# Shaping a minibinder for a Nudix hydrolase

One arginine stands out at this binding site: in the starting complex, acidic side chains, a hydroxyl group and the binder's backbone all gather around it. It belongs to our target, a Nudix hydrolase domain-containing protein from Actinomycetes.

Target sequence: MRRRGRHRPAAGRGLPRRSRPVHPRTGLNRGRDERSDQPGSVLSGSAEREIASVVNDTGEQDPHHDGPRVSARAVILDQDERLLVVRQRAVDRDVHVLPGGRVEIGETAAEAVRREVWEETGLRVTVGDLLWVREFLPERHLGHPLHTTAMQQLQLVFHAHLQADPASAEPRRPDRSQTALVWHPLADLDSLTLLPLGLNGYLAALAAGPTSPMYLGDLA

Starting minibinder, 63 residues: DKIILIFEAIQITDDAGDDAETRAAARSALEFARRVPGVTEPVEGLEKLSVSETIEAIREILS

Here is the predicted structure of the unmutated complex.
Amino acid sequence: MRRRGRHRPAAGRGLPRRSRPVHPRTGLNRGRDERSDQPGSVLSGSAEREIASVVNDTGEQDPHHDGPRVSARAVILDQDERLLVVRQRAVDRDVHVLPGGRVEIGETAAEAVRREVWEETGLRVTVGDLLWVREFLPERHLGHPLHTTAMQQLQLVFHAHLQADPASAEPRRPDRSQTALVWHPLADLDSLTLLPLGLNGYLAALAAGPTSPMYLGDLA
Amino acid sequence: DKIILIFEAIQITDDAGDDAETRAAARSALEFARRVPGVTEPVEGLEKLSVSETIEAIREILS
Repeated sequence: MRRRGRHRPAAGRGLPRRSRPVHPRTGLNRGRDERSDQPGSVLSGSAEREIASVVNDTGEQDPHHDGPRVSARAVILDQDERLLVVRQRAVDRDVHVLPGGRVEIGETAAEAVRREVWEETGLRVTVGDLLWVREFLPERHLGHPLHTTAMQQLQLVFHAHLQADPASAEPRRPDRSQTALVWHPLADLDSLTLLPLGLNGYLAALAAGPTSPMYLGDLA
Repeated sequence: DKIILIFEAIQITDDAGDDAETRAAARSALEFARRVPGVTEPVEGLEKLSVSETIEAIREILS
């Protein structure tokens, strides 16, 4: 029988506790002993596989890329409707992103959100509704530095709900000395540079009422 | 705004994993970023950098 969900999870202990010293358990450690040339990808599939076996462009068979790159991000609001964002220094300005990142092999997108939020913020969250599916196809955006690349992205944006006192947030694996956590009013996103820029209007509308379509398509 | 475009490229490649296509994309972002501050010096071993190392090189330009 499926577990009966509790409607009122007990508030976390609010204990500002530093977890054990940061271990380098990041998605950044993708350096498994895996070879860069994956053995079967060239031999299977469509005519692309056959052409790749004949093409002599680099002298080494490259790992097959077989679709959009998938990431998952979290919309986390506190009781004052402030959005949690990750601030990153860029030249003489700050740039902000939603917490989250790559969906790794062996996990669901919701699991990736929980893992990335914990790693980046020290917060425990329950993953709620999927808010948006956003894509980015760099080939369609002239002038973009990735315009000539195969970096097609599929991004899932989830609502996520705090399980612990937000005052105790502390990154467990701070990525860089240039990052910080910011709780910013959802009603004041115009004062941030929050990427992707195309999502800002949808985020701002969360406070005002009617939902947007879930599927947004290619959105810079 | 070229800085925003560079940072978007950082986020996309950081989220994509370290494979040959992503390394090539990160190098394209690095080349784009070097044009913004007017840097013209070639970077030796550019094709040998991981995605993370390339992103750090871009962040140095942006710092």

Every structure and every change in binding described here is a computational prediction, not an experimental observation.

That arginine is the target's R69, approached by binder residues A16, D19, E21 and T22. The binder has three helices. Helix 1 supplies much of the interface, reaching target R73, V95 and the H144–P145–L146 loop, while helix 2 lies against target T149 and M151. Each mutant is compared with the working design, the best sequence so far.

## 1. G17Q/T22E

What happens if a loop glycine becomes glutamine and a helix 2 threonine becomes glutamate?

Result: The calculation strongly disfavors this mutant and cannot place it reliably. Binder T22 normally hydrogen bonds to target R69 and rests against M151, while binder G17 only grazes target R102. Glutamate may be too long for threonine's niche, or the loop may need glycine's flexibility.

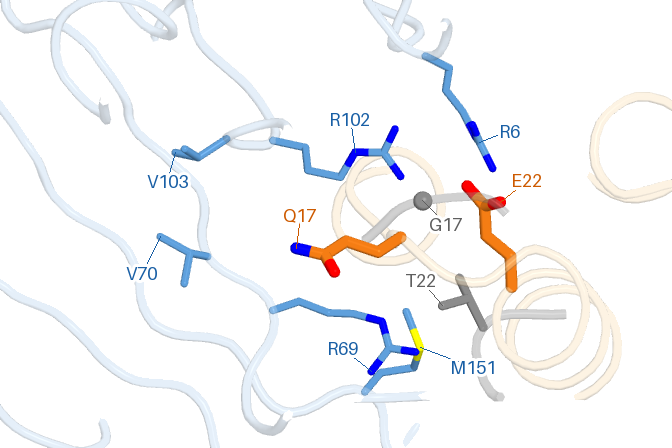
G17Q/T22E, with old side chains in gray, new ones in orange and target residues, including R69, R102 and M151, in blue. In every panel, a dashed line is a polar contact in that particular model; only those that persist from model to model count as bonds in the text.

## 2. F7L/A25M

How about a smaller hydrophobic residue on helix 1 and a larger one on helix 2?

Result: The modelled interface deteriorates sharply. Leucine keeps F7's contacts with target A90 and V95 but loses Q88. Methionine adds target L146 to alanine's partners, T149 and M151. The binder shifts, and its I4, I12 and T13 each lose some packing, so the bulkier M25 may be prying helix 1 out of place.

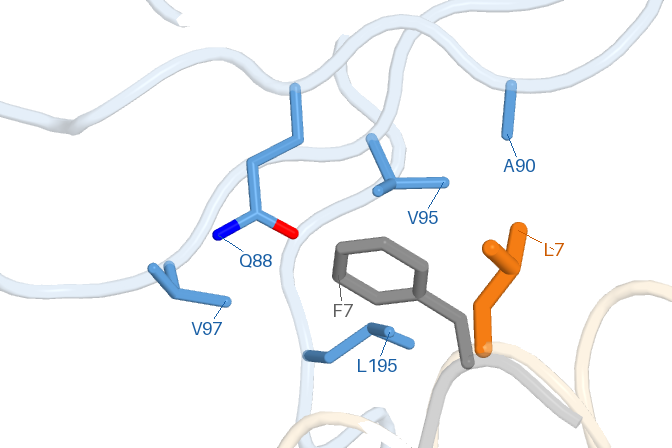
F7L beside target Q88, A90 and V95.

## 3. I3R/E21A

Does it matter if helix 1 gains a positive charge and helix 2 loses a negative one?

Result: Predicted affinity is essentially unchanged, and we keep the starting design. Binder position 3 trades packing against target R93 for a salt bridge to D92, while position 21 gives up its salt bridge to target R69. The binder shifts, and gains and losses plausibly cancel.

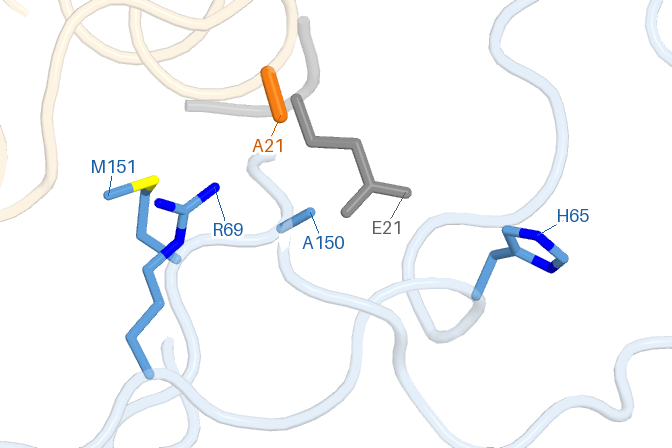
E21A near target H65, R69 and M151.

## 4. E8D/T13L

Within helix 1, what comes of shortening an acid and replacing a threonine with leucine?

Result: This mutant is favored by the calculation and becomes the working design. Aspartate preserves the hydrogen bond to target H144, although it no longer reaches L195. Where threonine touches only target L146, leucine spans L146 and M151, and binder I12 lets go of that methionine as the pose adjusts. Leucine seems well suited to this nonpolar patch, but either mutation could supply the gain.

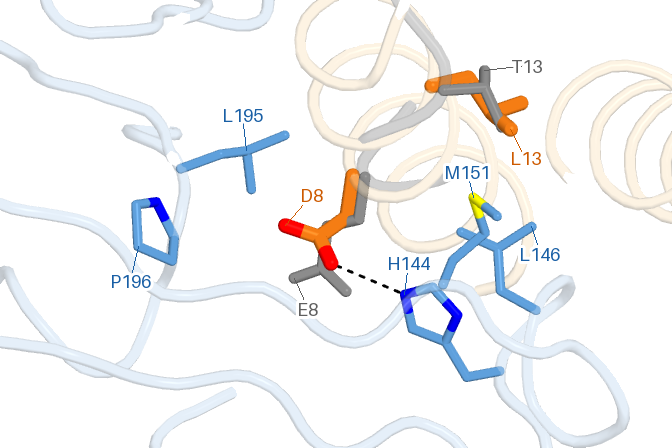
E8D/T13L with target H144, L146, M151 and L195.

## 5. F7M/L13R

Now suppose helix 1 takes a methionine and an arginine. Which way does the prediction move?

Result: The pair is expected to reduce affinity greatly, and no dependable complex emerges. Arginine puts a charge where binder L13 covers target L146 and M151, a likely mismatch. Methionine also replaces the ring beside target A90 and V95, and we cannot separate the effects.

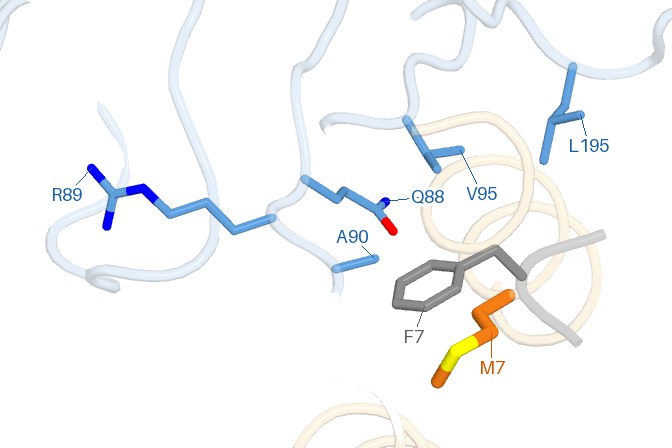
F7M, overlaid on the earlier pose, with target Q88, A90 and V95.

## 6. Q11R/T22I

What do arginine on helix 1 and isoleucine on helix 2 bring?

Result: The mutant is far inferior by the score, with its placement uncertain. Isoleucine is branched like threonine but has no hydroxyl to offer target R69. Meanwhile, replacing binder Q11, which lies against target V97, may bring a positive charge too near target R73. Either could be costly.

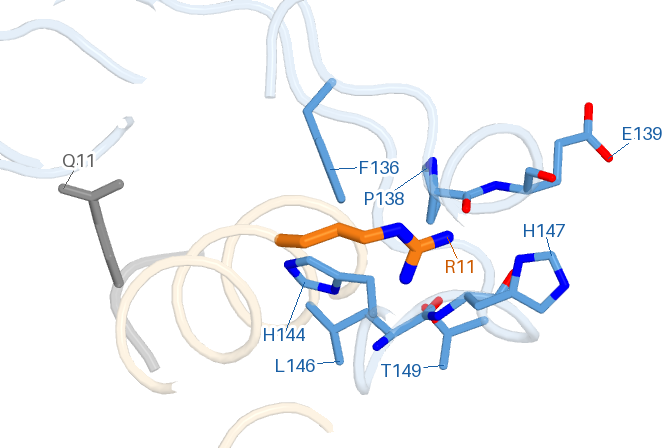
Q11R, overlaid on the earlier pose, with target F136, H144 and L146 drawn.

## 7. D1Y/A29D

What if the N-terminal aspartate becomes tyrosine and a new aspartate appears on helix 2?

Result: Predicted binding falls steeply, and the model settles on no trustworthy arrangement. Tyrosine cannot reproduce binder D1's salt bridge to target R93. Binder A29 sits at the fringe of target P145 and L146, where a carboxylate might lose water without finding a partner.

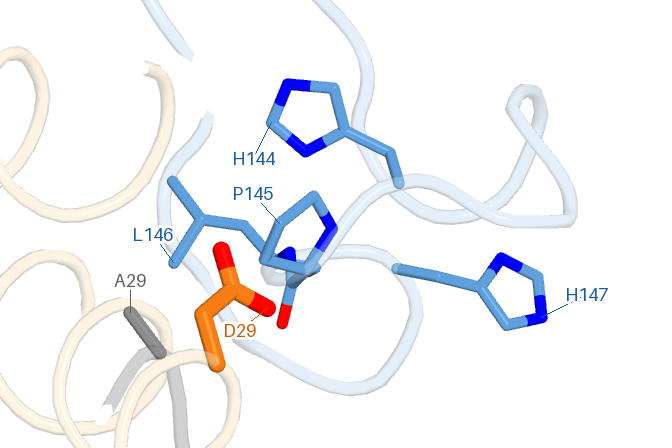
A29D, overlaid on the earlier pose, near target P145 and L146.

## 8. S28V/V36E

How does helix 2 fare with a valine added at one position and exchanged for glutamate at another?

Result: The modelled interface improves, and both mutations join the working design. Serine only brushes target P145 and T149, whereas valine packs against T149, plausibly filling out the edge of the interface. Binder position 36 has no lasting target contact before or after, though it could act indirectly. The gain comes even as binder E21 loses contact with target H64.

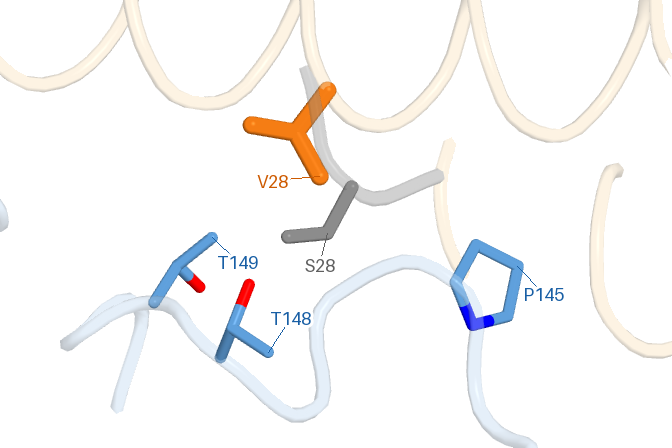
S28V beside target P145, T148 and T149.

## 9. Q11T/E21D

What follows from shortening a polar side chain on each of the first two helices?

Result: The calculation has no real preference, so the working design stays. Threonine retains only a glancing contact with target V97, against which glutamine packs. Binder position 21 is peripheral with either acid, skimming target H65, R69 and M151. Neither longer side chain appears essential.

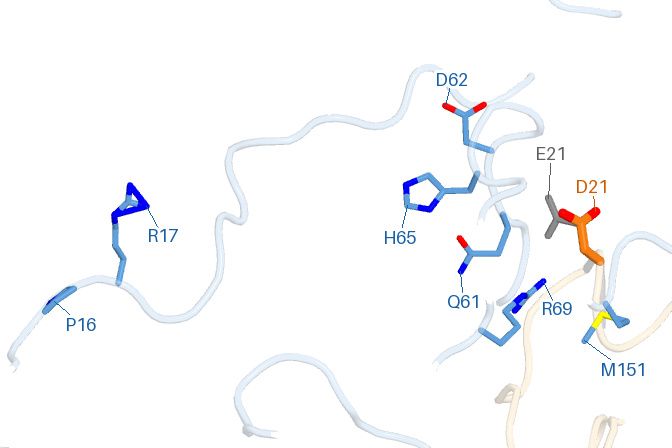
E21D near target H65, R69 and M151.

## 10. L5D/E21D

And if the same E21D is paired with an aspartate early in helix 1?

Result: This combination is heavily disfavored by the calculation. Binder position 5 still meets target P145, but the pose moves and binder D21 has no steady partner. Since E21D is tolerated in the previous mutant, L5D is the likelier cause: a carboxylate is a poor substitute for leucine against proline's nonpolar ring.

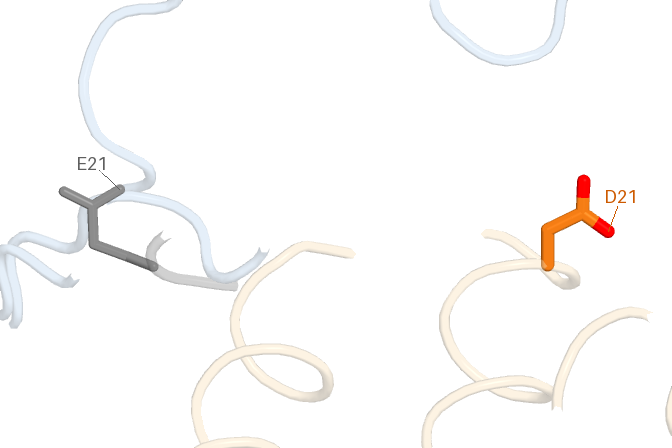
E21D, with the old binder overlaid on the new pose and no target residue near enough to draw.

## 11. D8M/A29M

What does a methionine on each of helices 1 and 2 do?

Result: A large loss of affinity is expected, and the binder has no convincing placement. Methionine cannot stand in for binder D8's carboxylate in the hydrogen bond to target H144. At position 29, it may also crowd target P145 and L146, which alanine just reaches.

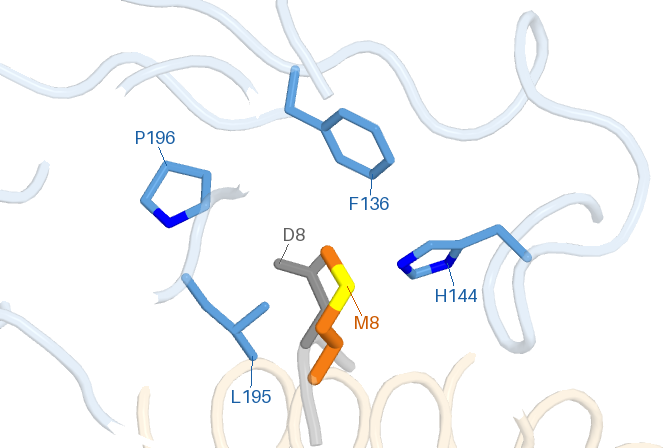
D8M, overlaid on the earlier pose, among target F136, H144 and L195.

## 12. D15Y/R59E

Consider a tyrosine late in helix 1 and a charge reversal on helix 3. What would you expect?

Result: By the score, the mutant is greatly inferior, and its bound geometry is unresolved. Binder D15 forms a salt bridge with target R73 and hydrogen bonds with S71 and Q153, close against G101. A bulky, neutral tyrosine probably cannot serve that polar pocket. Binder R59 only skirts target Q88 and S177, though reversing its charge may contribute.

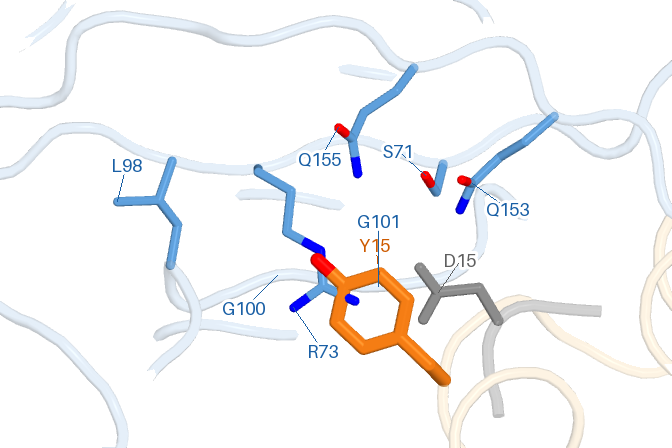
D15Y, overlaid on the earlier pose, among target S71, R73, G101 and Q153.

## 13. I6M/E21Q

Where do methionine for isoleucine on helix 1 and amide for acid on helix 2 lead?

Result: The modelled interface deteriorates badly. Both positions start with marginal contacts; afterward, methionine lies against target P145 and glutamine hydrogen bonds to target R69. The binder shifts, its I12 gaining target Q153 and its I4 losing target T193. These contacts do not explain so large a decline.

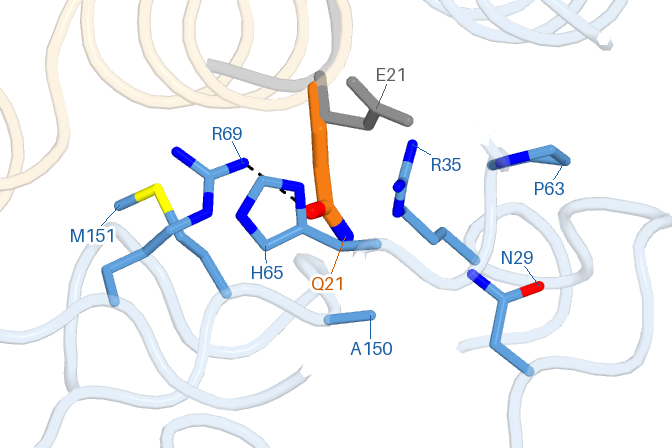
E21Q, with the old binder overlaid on the new pose, near target H65, R69 and M151.

## 14. D8W/R59T

How do tryptophan on helix 1 and threonine on helix 3 compare with the residues they replace?

Result: They are strongly disfavored, and the calculation yields no reliable complex. Once more the binder loses the acid that hydrogen bonds to target H144, while R59 has little contact to lose. Together with mutant 11, this suggests that position 8 needs a polar partner for the histidine, although neither mutant tests it alone.

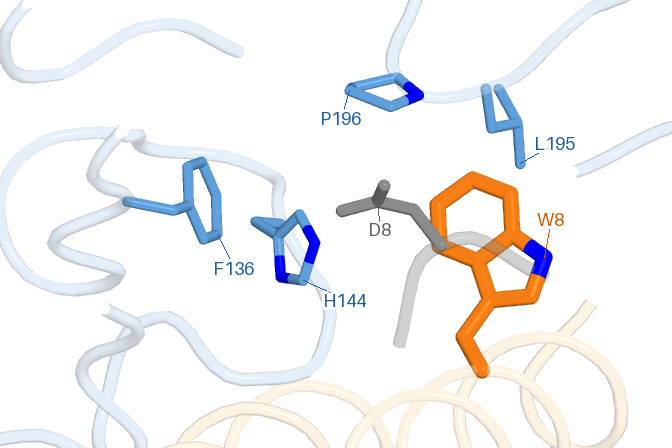
D8W, overlaid on the earlier pose, among target F136, H144 and L195.

## 15. F7A/P37F

What if helix 1 gives up its phenylalanine and helix 2 gains one in place of proline?

Result: The pair is expected to enhance affinity, and both mutations are kept. Alanine still touches target V95 but relinquishes Q88 and A90, and binder I3 picks up the A90 contact. The new F37 reaches target V91, where proline has no steady contact. Farther away, binder A20 and E21 gain hydrogen bonds to target P63 and H64, respectively. The ring at position 7 is thus dispensable in this setting, perhaps because packing around it is redistributed.

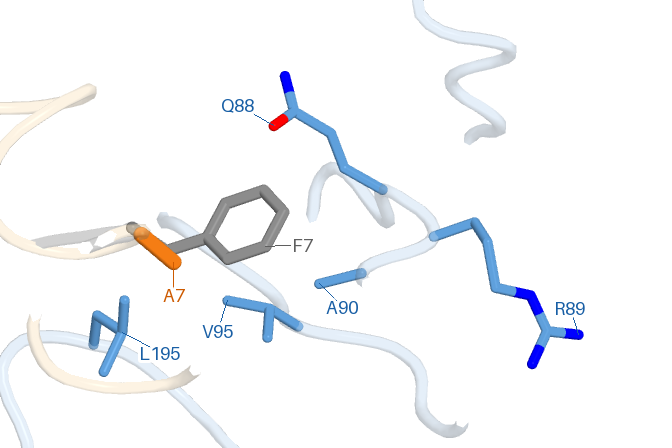
F7A beside target Q88, A90 and V95.

## What the target wants

The best design carries F7A/E8D/T13L/S28V/V36E/P37F. It is far superior to the start by the score, and its interface is predicted with confidence.

Final sequence: DKIILIADAIQILDDAGDDAETRAAARVALEFARREFGVTEPVEGLEKLSVSETIEAIREILS

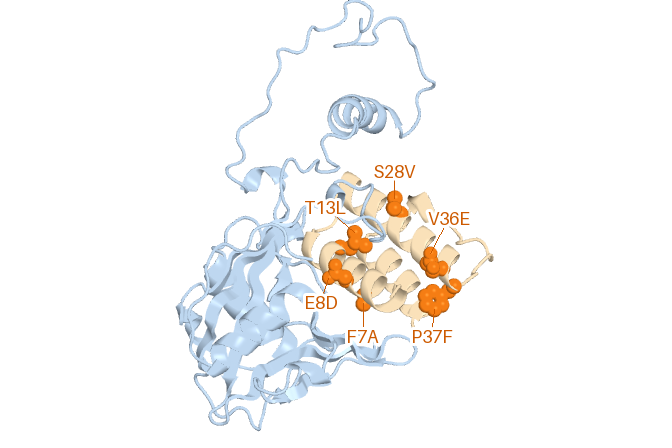
The final complex, with the target in pale blue, the binder in pale orange and side chains that differ from the start as orange spheres.

Because the mutations come in pairs, lessons about single positions are inferences. The predictions favor a binder with compact polar anchors: D8 for target H144, D15 for target S71, R73 and Q153, and T22, supported by D19, for target R69.

Around those anchors they favor nonpolar side chains: L5 against target P145, L13 across target L146 and M151, V28 on target T149 and F37 on target V91. Alanine suffices at binder position 7 when F37 is present, and positions 3, 11 and 21 accept some substitutions.

The calculations argue against placing charges at binder positions 5 and 13, enlarging the alanines at 25 and 29, or exchanging the polar anchors for bulkier or hydrophobic residues.